Researcher: The target is an RNA helicase from Gammaproteobacteria, possibly just one domain: MDVKSLAAWMQLELEKQGCLYQDDVVDHAIKSCAEELLRENADGNQVIGRNTLDEFKKLNSETVVWVRPDKYWRFRVPEDEEGRDARG

The starting nanobody, numbered sequentially along its chain, is: QVQLQESGGGLVQAGGSLRLSCAASGNVDSILVTGWYRQAPGKERELVASINLLSTTNYADSVKGRFTISRDNAKNTVYLQMNSLKPEDTAVYYCAAIPKGQGGIIVLDESDYNYWGQGTQVTVSS

Co-folded model of the target and the binder:
Amino acid sequence: MDVKSLAAWMQLELEKQGCLYQDDVVDHAIKSCAEELLRENADGNQVIGRNTLDEFKKLNSETVVWVRPDKYWRFRVPEDEEGRDARG
Amino acid sequence: QVQLQESGGGLVQAGGSLRLSCAASGNVDSILVTGWYRQAPGKERELVASINLLSTTNYADSVKGRFTISRDNAKNTVYLQMNSLKPEDTAVYYCAAIPKGQGGIIVLDESDYNYWGQGTQVTVSS
């Protein structure tokens, strides 16, 4: 599994579930023997690497937001602020 | 908006081969899944094959081993290679696409396909 494949999986999973938690992406990467696509954040937790996030952003342009408090992605709604981050 | 245009249909003898092409235009980056459906006279339209962003494919049992779906991202074109054709494969073949969206596509079915081509006739003579 490579960067583009994980990003495509993320888009497909988001479409299936309506939301996508980063913990579920990390779990998928581990189960797919793709831990090299992960990194450790400042809190010591495993998270998705920047290259995968960049590829994921290309797949959904401005239609998806990251909900920072809850650590998940969902589709944008009109009430969201501009940009890819939402406060939850 | 996405437009889908099929080509490659025609008349072929049983045992022969055809390759259908589905060229996508417009907002092609919005496509999540591309599929081929077919409808024979007097029958319901049925899924033949589909391909997603991971290039994961699905096939109807009736065509497994004979048909192959593939994609050329540079040309925004999806192909259906049909080998060992049988008279039972005679139908109008439609290209269809599921767009990216707000989610909730747990099980892919015909109602999830929002974009449809006009269809191309495939006729297999005995």

Every structure and binding outcome here is a computed prediction, not a measurement.

What does Gly101Leu/Gly103Ser do in the nanobody's CDR3?

Modeller: This mutant is predicted to bind more weakly than its parent, the starting design. In the parent, the Gly101 backbone hydrogen-bonds to target Glu15, while Gly103 grazes target Glu15 and Phe75. Glycine allows turns that other residues resist, so side chains may distort this loop. The mutant has no reliable pose to confirm that.

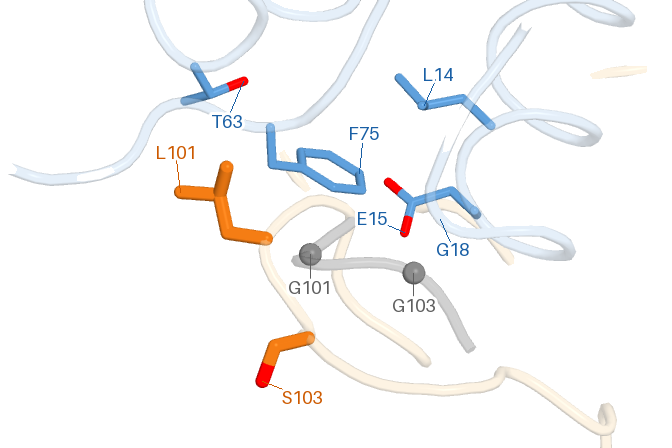
Gly101Leu/Gly103Ser overlaid on the parent's pose near target Glu15 and Phe75, with old side chains gray, new ones orange and target residues blue. Throughout, dashed lines are the polar contacts of just the one model drawn; a bond that most other predictions lack is treated as absent in the text.

Researcher: And Gly101Asp/Ile106Pro, in the same loop?

Modeller: The predicted effect is negative, and the binding mode becomes uncertain. Aspartate brings a negative charge to a position that contacts the acidic target Glu15. Proline stiffens the backbone where Ile106 brushes target Lys16. Either could hurt.

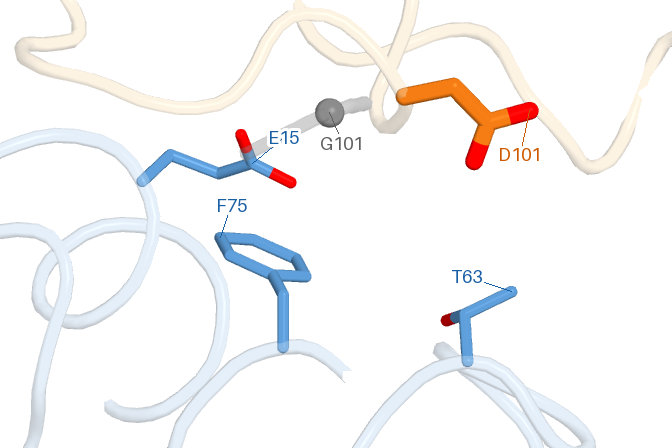
Gly101Asp overlaid on the parent's pose, with target Glu15, Thr63 and Phe75.

Researcher: How about Pro99Gly/Gln102His, also in CDR3?

Modeller: It comes out behind in the prediction, without a dependable pose. Pro99 has no lasting target contact and Gln102 only skims target Glu15, so contacts explain little. Replacing rigid proline with flexible glycine might loosen the loop.

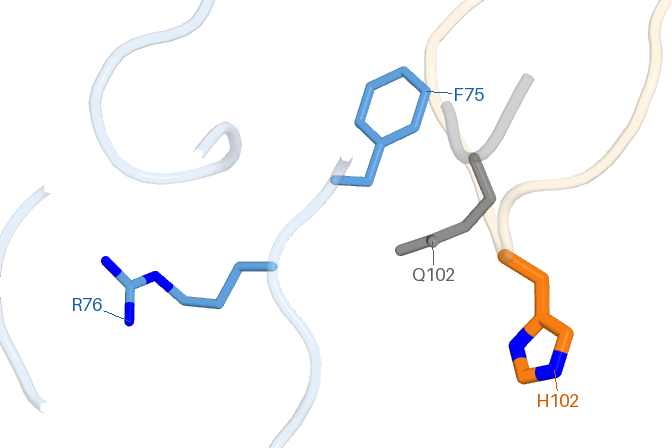
Gln102His overlaid on the parent's pose, beside target Phe75 and Arg76.

Researcher: What happens with Gly101Lys/Gln102Leu?

Modeller: The calculation disfavors it and cannot place it confidently. Lysine might seem a natural partner for target Glu15, but Gly101 makes that contact through its backbone. A long side chain may not fit, though the greasier residue at 102 could also be responsible.

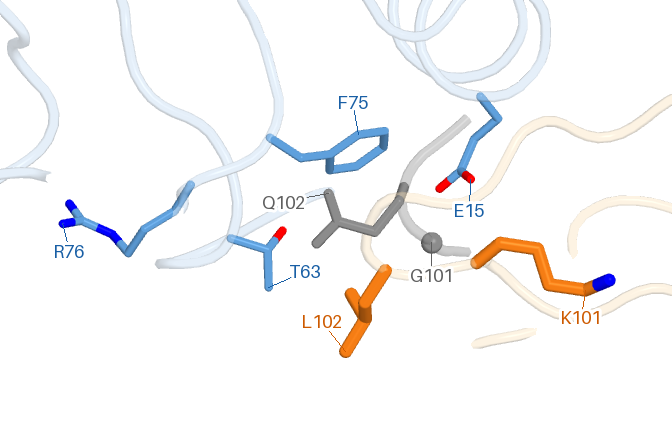
Gly101Lys/Gln102Leu with target Glu15, Thr63, Phe75 and Arg76.

Researcher: What about Leu32Ile/Leu54Val, in CDR1 and CDR2?

Modeller: That pair is expected to hurt. The parent's Leu32 rests against target Leu12 and Glu15, and its Leu54 covers a helical patch of target Ser5, Ala8, Trp9 and Leu12. The mutant's pose is unresolved. Both replacements remain hydrophobic but branch closer to the backbone, which may spoil the fit.

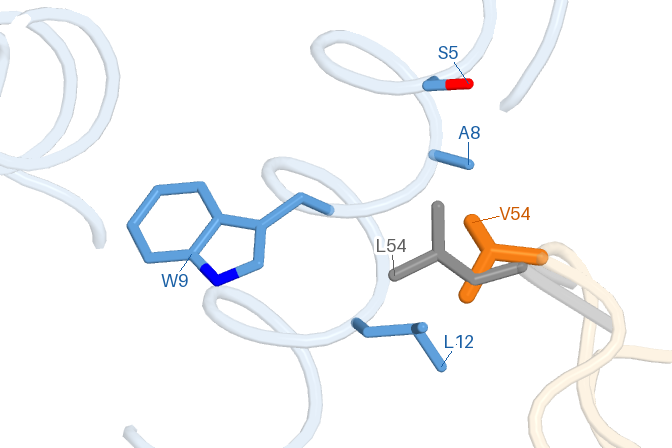
Leu54Val overlaid on the parent's pose, against target Ser5, Ala8, Trp9 and Leu12.

Researcher: And Leu53Tyr/Ile105Leu, in CDR2 and CDR3?

Modeller: Binding is predicted to be weaker, with no trustworthy placement. In the parent, Leu53 lies against target Gln11 and Leu12, and Ile105 shares a backbone-to-backbone hydrogen bond with target Glu15. Tyrosine may be too bulky, or leucine may shift the loop; this pair cannot distinguish them.

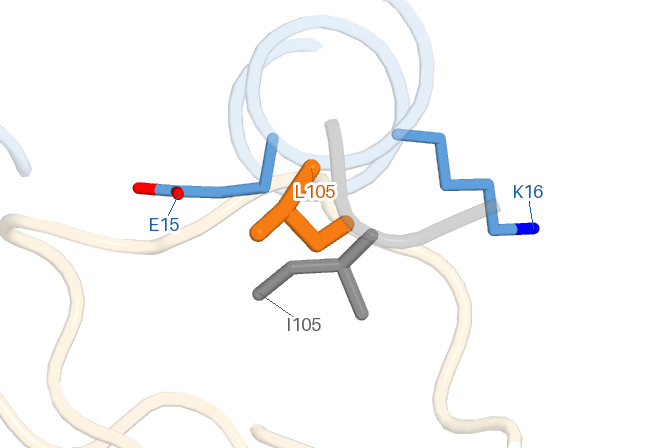
Ile105Leu overlaid on the parent's pose, near target Glu15 and Lys16.

Researcher: How does Leu54Val/Lys100Arg fare?

Modeller: It falls behind in the prediction, and its orientation is unclear. Valine again shortens the side chain facing the target helix. Lys100, in CDR3, hydrogen-bonds to the backbone of target Leu59; arginine retains the charge but offers different bonding geometry. Valine appears in both this and an earlier loss, though never alone.

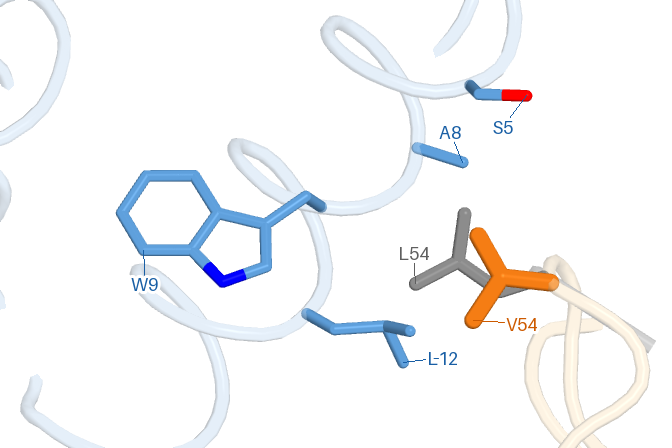
Leu54Val beside target Ser5, Ala8, Trp9 and Leu12.

Researcher: What does Leu54Tyr/Gly101Ser give?

Modeller: A negative predicted effect, again without a settled pose. Tyrosine could crowd the patch around target Trp9, and even a small serine could alter the turn that presents residue 101 to target Glu15.

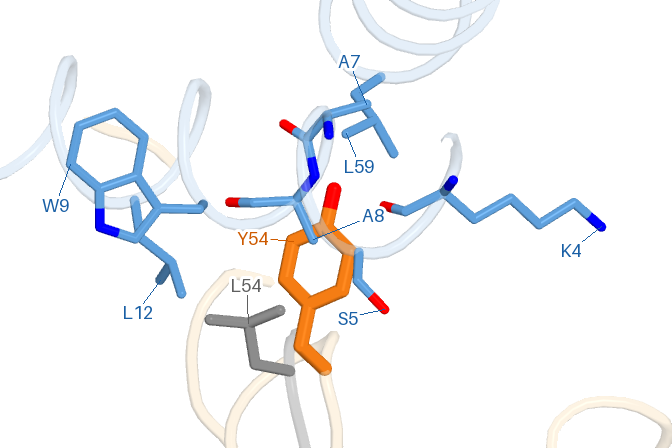
Leu54Tyr overlaid on the parent's pose, among target residues including Ser5, Ala8, Trp9 and Leu12.

Researcher: And Leu54Gly/Pro99Ser?

Modeller: It is disfavored by the calculation, which finds no convincing arrangement. Glycine removes the entire side chain that meets target Ala8, Trp9 and Leu12, presumably sacrificing hydrophobic burial. Losing Pro99 could matter indirectly, through loop shape.

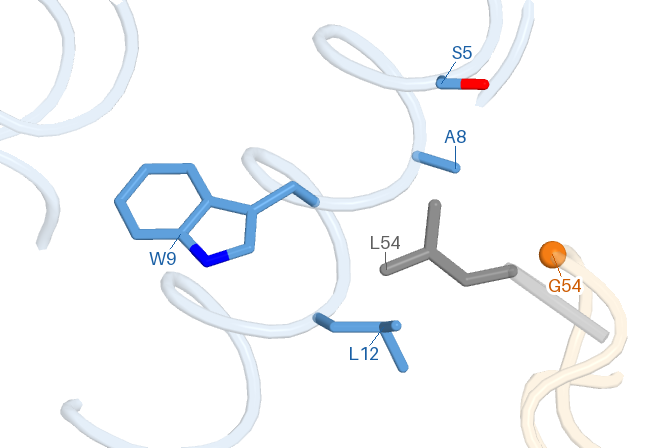
Leu54Gly overlaid on the parent's pose, facing target Ser5, Ala8, Trp9 and Leu12.

Researcher: What about Asn52Asp/Lys100Leu, in CDR2 and CDR3?

Modeller: This mutant is predicted to bind more tightly and becomes the parent. Asp52 sits against target Leu12, as asparagine does. Leu100 trades lysine's hydrogen bond to target Leu59 for packing against target Gln11. Binder Ile105 gains contact with target Lys16 and Gly18, and Ile106 with Lys16, while binder Leu53 loses target Leu12. Leucine may be easier to bury than charged lysine, but neither mutation is isolated.

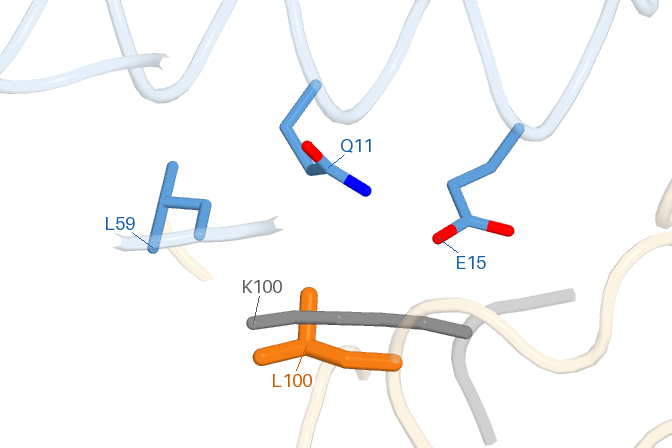
Lys100Leu with target Gln11, Glu15 and Leu59.

Researcher: On that parent, what does Ser55Asp/Leu108Ile do?

Modeller: It comes out behind in the prediction. Position 55, in CDR2, makes no stable contact either way, and position 108, in CDR3, loses its faint touch on target Lys16. Binder residues 102 to 104 gain backbone hydrogen bonds to target Glu15, but Ile105 leaves target Lys16, Gln17 and Gly18. The lost packing may outweigh those bonds, or the added charge may be unwelcome.

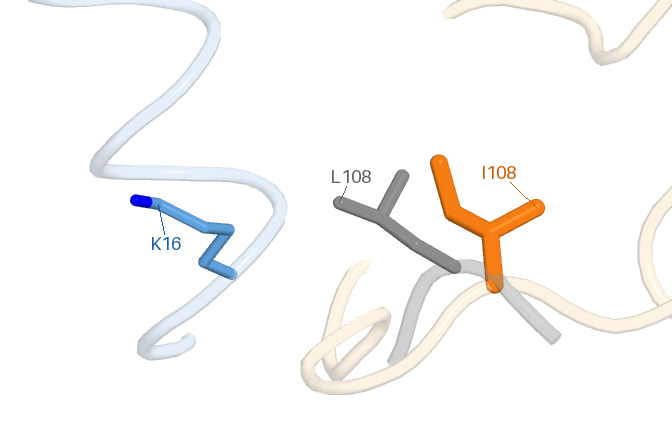
Leu108Ile near target Lys16.

Researcher: And Gly103Ser/Gly104Lys, in CDR3?

Modeller: The predicted effect is neutral, so the parent stays. Before and after, both positions graze target Phe75, and 104 also brushes target Glu15. These glycines apparently have room for side chains in this parent, but the additions find nothing substantial to hold.

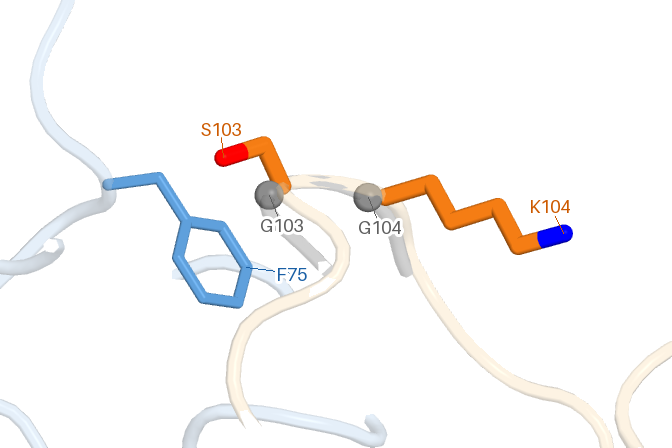
Gly103Ser/Gly104Lys beside target Phe75.

Researcher: How does Leu100Phe/Gly101Asp compare?

Modeller: It is predicted to bind much more weakly, and no clear pose emerges. Phenylalanine may be too large for Leu100's place against target Gln11, while aspartate may disturb the neighboring backbone bond to target Glu15.

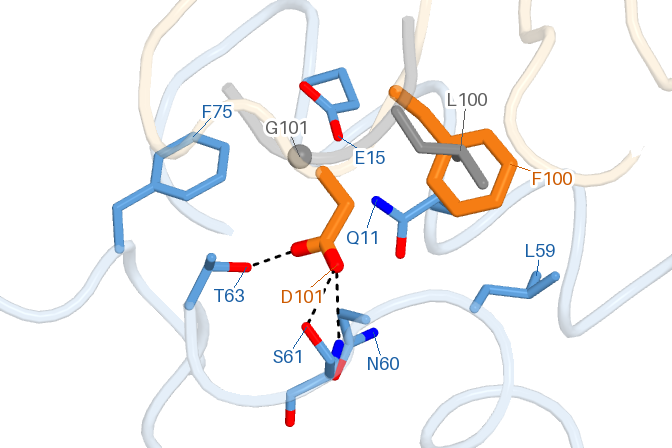
Leu100Phe/Gly101Asp among target residues including Gln11, Glu15, Leu59 and Phe75.

Researcher: What about Ile105Leu/Leu108Ile?

Modeller: The calculation favors it, making it the new parent. Where Ile105 lies against target Lys16, Gln17 and Gly18, Leu105 packs against target Glu15 and bonds to its backbone. Binder Ile106 gives up those same Glu15 interactions, suggesting the loop slides along. Ile108 has no persistent contact. Binder Gln102 and Gly103 gain backbone hydrogen bonds to Glu15, and Leu100 reaches target Leu59. Both mutations appear in earlier losing mutants, so their value seems to depend on the surrounding sequence.

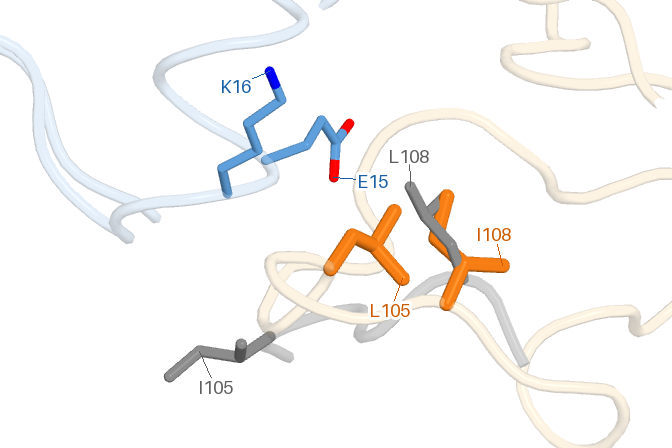
Ile105Leu/Leu108Ile near target Glu15 and Lys16, with the old binder overlaid on the new pose.

Researcher: From there, what does Leu32Phe/Leu54Phe do?

Modeller: It is expected to hurt substantially, and the model cannot settle on a pose. Both leucines contact target Leu12, with Leu54 also spanning target Ser5, Ala8 and Trp9. Two rigid rings may overfill that space, suggesting that shape matters as well as hydrophobicity.

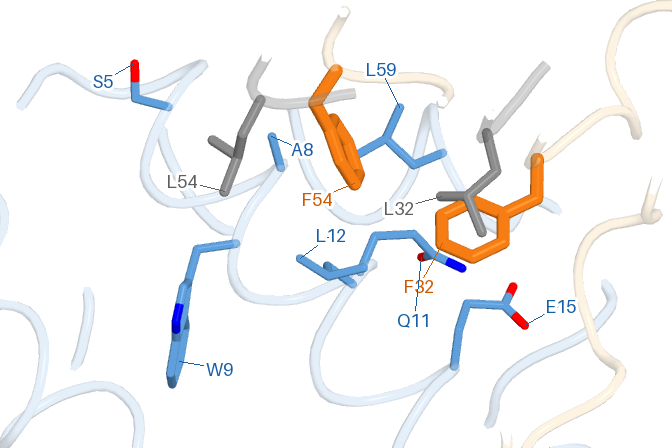
Leu32Phe/Leu54Phe with target residues including Ala8, Trp9, Leu12 and Glu15.

Researcher: And Asp52Tyr/Gly101Met?

Modeller: It comes out far behind in the prediction, with its placement in doubt. Tyrosine adds bulk where compact Asp52 meets target Leu12, and methionine adds a long side chain where Gly101 bonds to target Glu15. Crowding at either site is plausible.

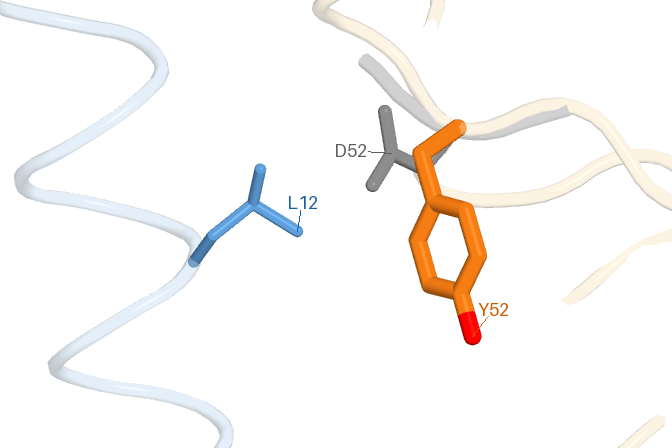
Asp52Tyr overlaid on the parent's pose, beside target Leu12.

Researcher: What about Gly101Pro/Gly104Asn?

Modeller: The predicted effect is strongly negative, and the pose is unreliable. Both glycines hydrogen-bond to target Glu15 through their backbones in this parent. Proline has no backbone NH to donate and restricts the turn, while asparagine could also reshape the loop.

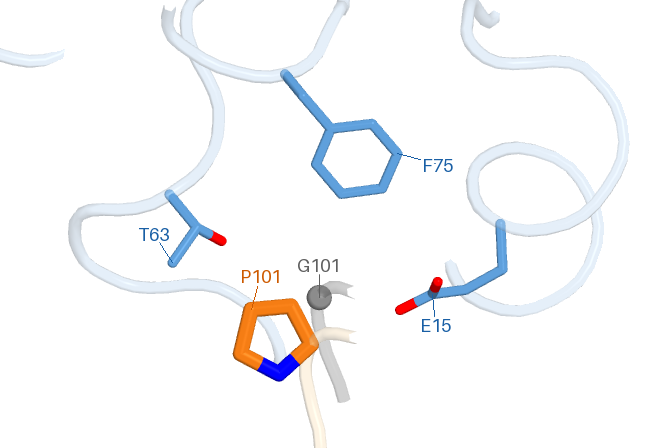
Gly101Pro with target Glu15, Thr63 and Phe75.

Researcher: How does Ile106Asn/Asn114Lys, in CDR3, turn out?

Modeller: It is predicted to bind much more tightly and is carried forward. Ile106 rests against target Lys16, whereas Asn106 makes no sustained contact, and binder Leu105 picks up Lys16 instead. Position 114 has no steady contact before or after, and binder Leu53 loses target Gln11. These contacts do not explain so large a gain; a change in the loop's preferred shape is one possibility.

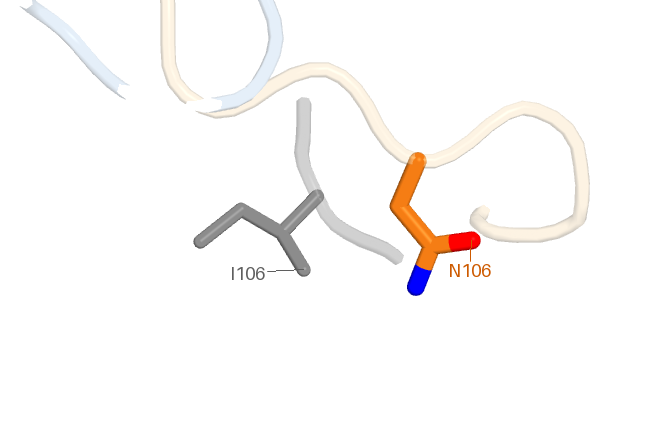
Ile106Asn with the old binder overlaid on the new pose and no target residue close enough to draw.

Researcher: Which design is best overall?

Modeller: That last mutant, which carries Asn52Asp/Lys100Leu/Ile105Leu/Ile106Asn/Leu108Ile/Asn114Lys. It is predicted to bind much more tightly than the start, with a confidently modelled interface: QVQLQESGGGLVQAGGSLRLSCAASGNVDSILVTGWYRQAPGKERELVASIDLLSTTNYADSVKGRFTISRDNAKNTVYLQMNSLKPEDTAVYYCAAIPLGQGGLNVIDESDYKYWGQGTQVTVSS

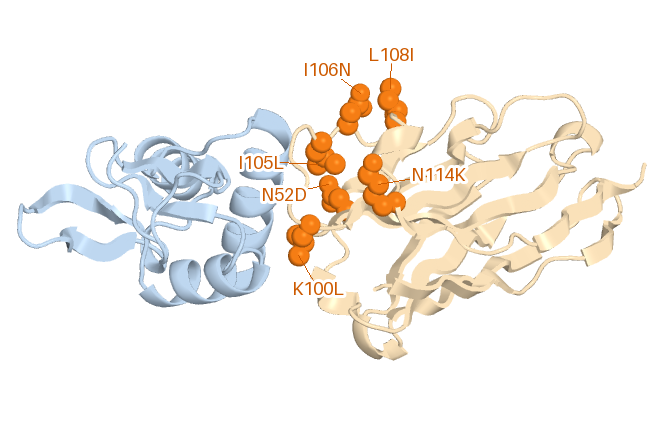
The whole final complex, with the target pale blue, the binder pale orange and side chains that differ from the start as orange spheres.

Researcher: So what does this target want from a binder?

Modeller: The predictions favor leucines against its helical surface: binder Leu32 on target Leu12 and Glu15, Leu53 on Ala8, Leu54 on Ser5, Ala8, Trp9 and Leu12, and Leu100 on Gln11 and Leu59. Compact binder Asp52 also meets target Leu12.

They also favor a CDR3 that holds target Glu15 through backbone hydrogen bonds from residues 101 to 105, with Leu105 packing against target Glu15 and Lys16. The best design pairs this with polar Asn106 and Lys114, although neither steadily touches the target.

The calculations argue for keeping binder Gly101, Leu32, Leu54 and Pro99, and against aromatic rings at 32, 52, 53, 54 or 100. Every mutant with such a change comes out behind in the prediction, but mutations always come in pairs, so each single-position preference remains an inference.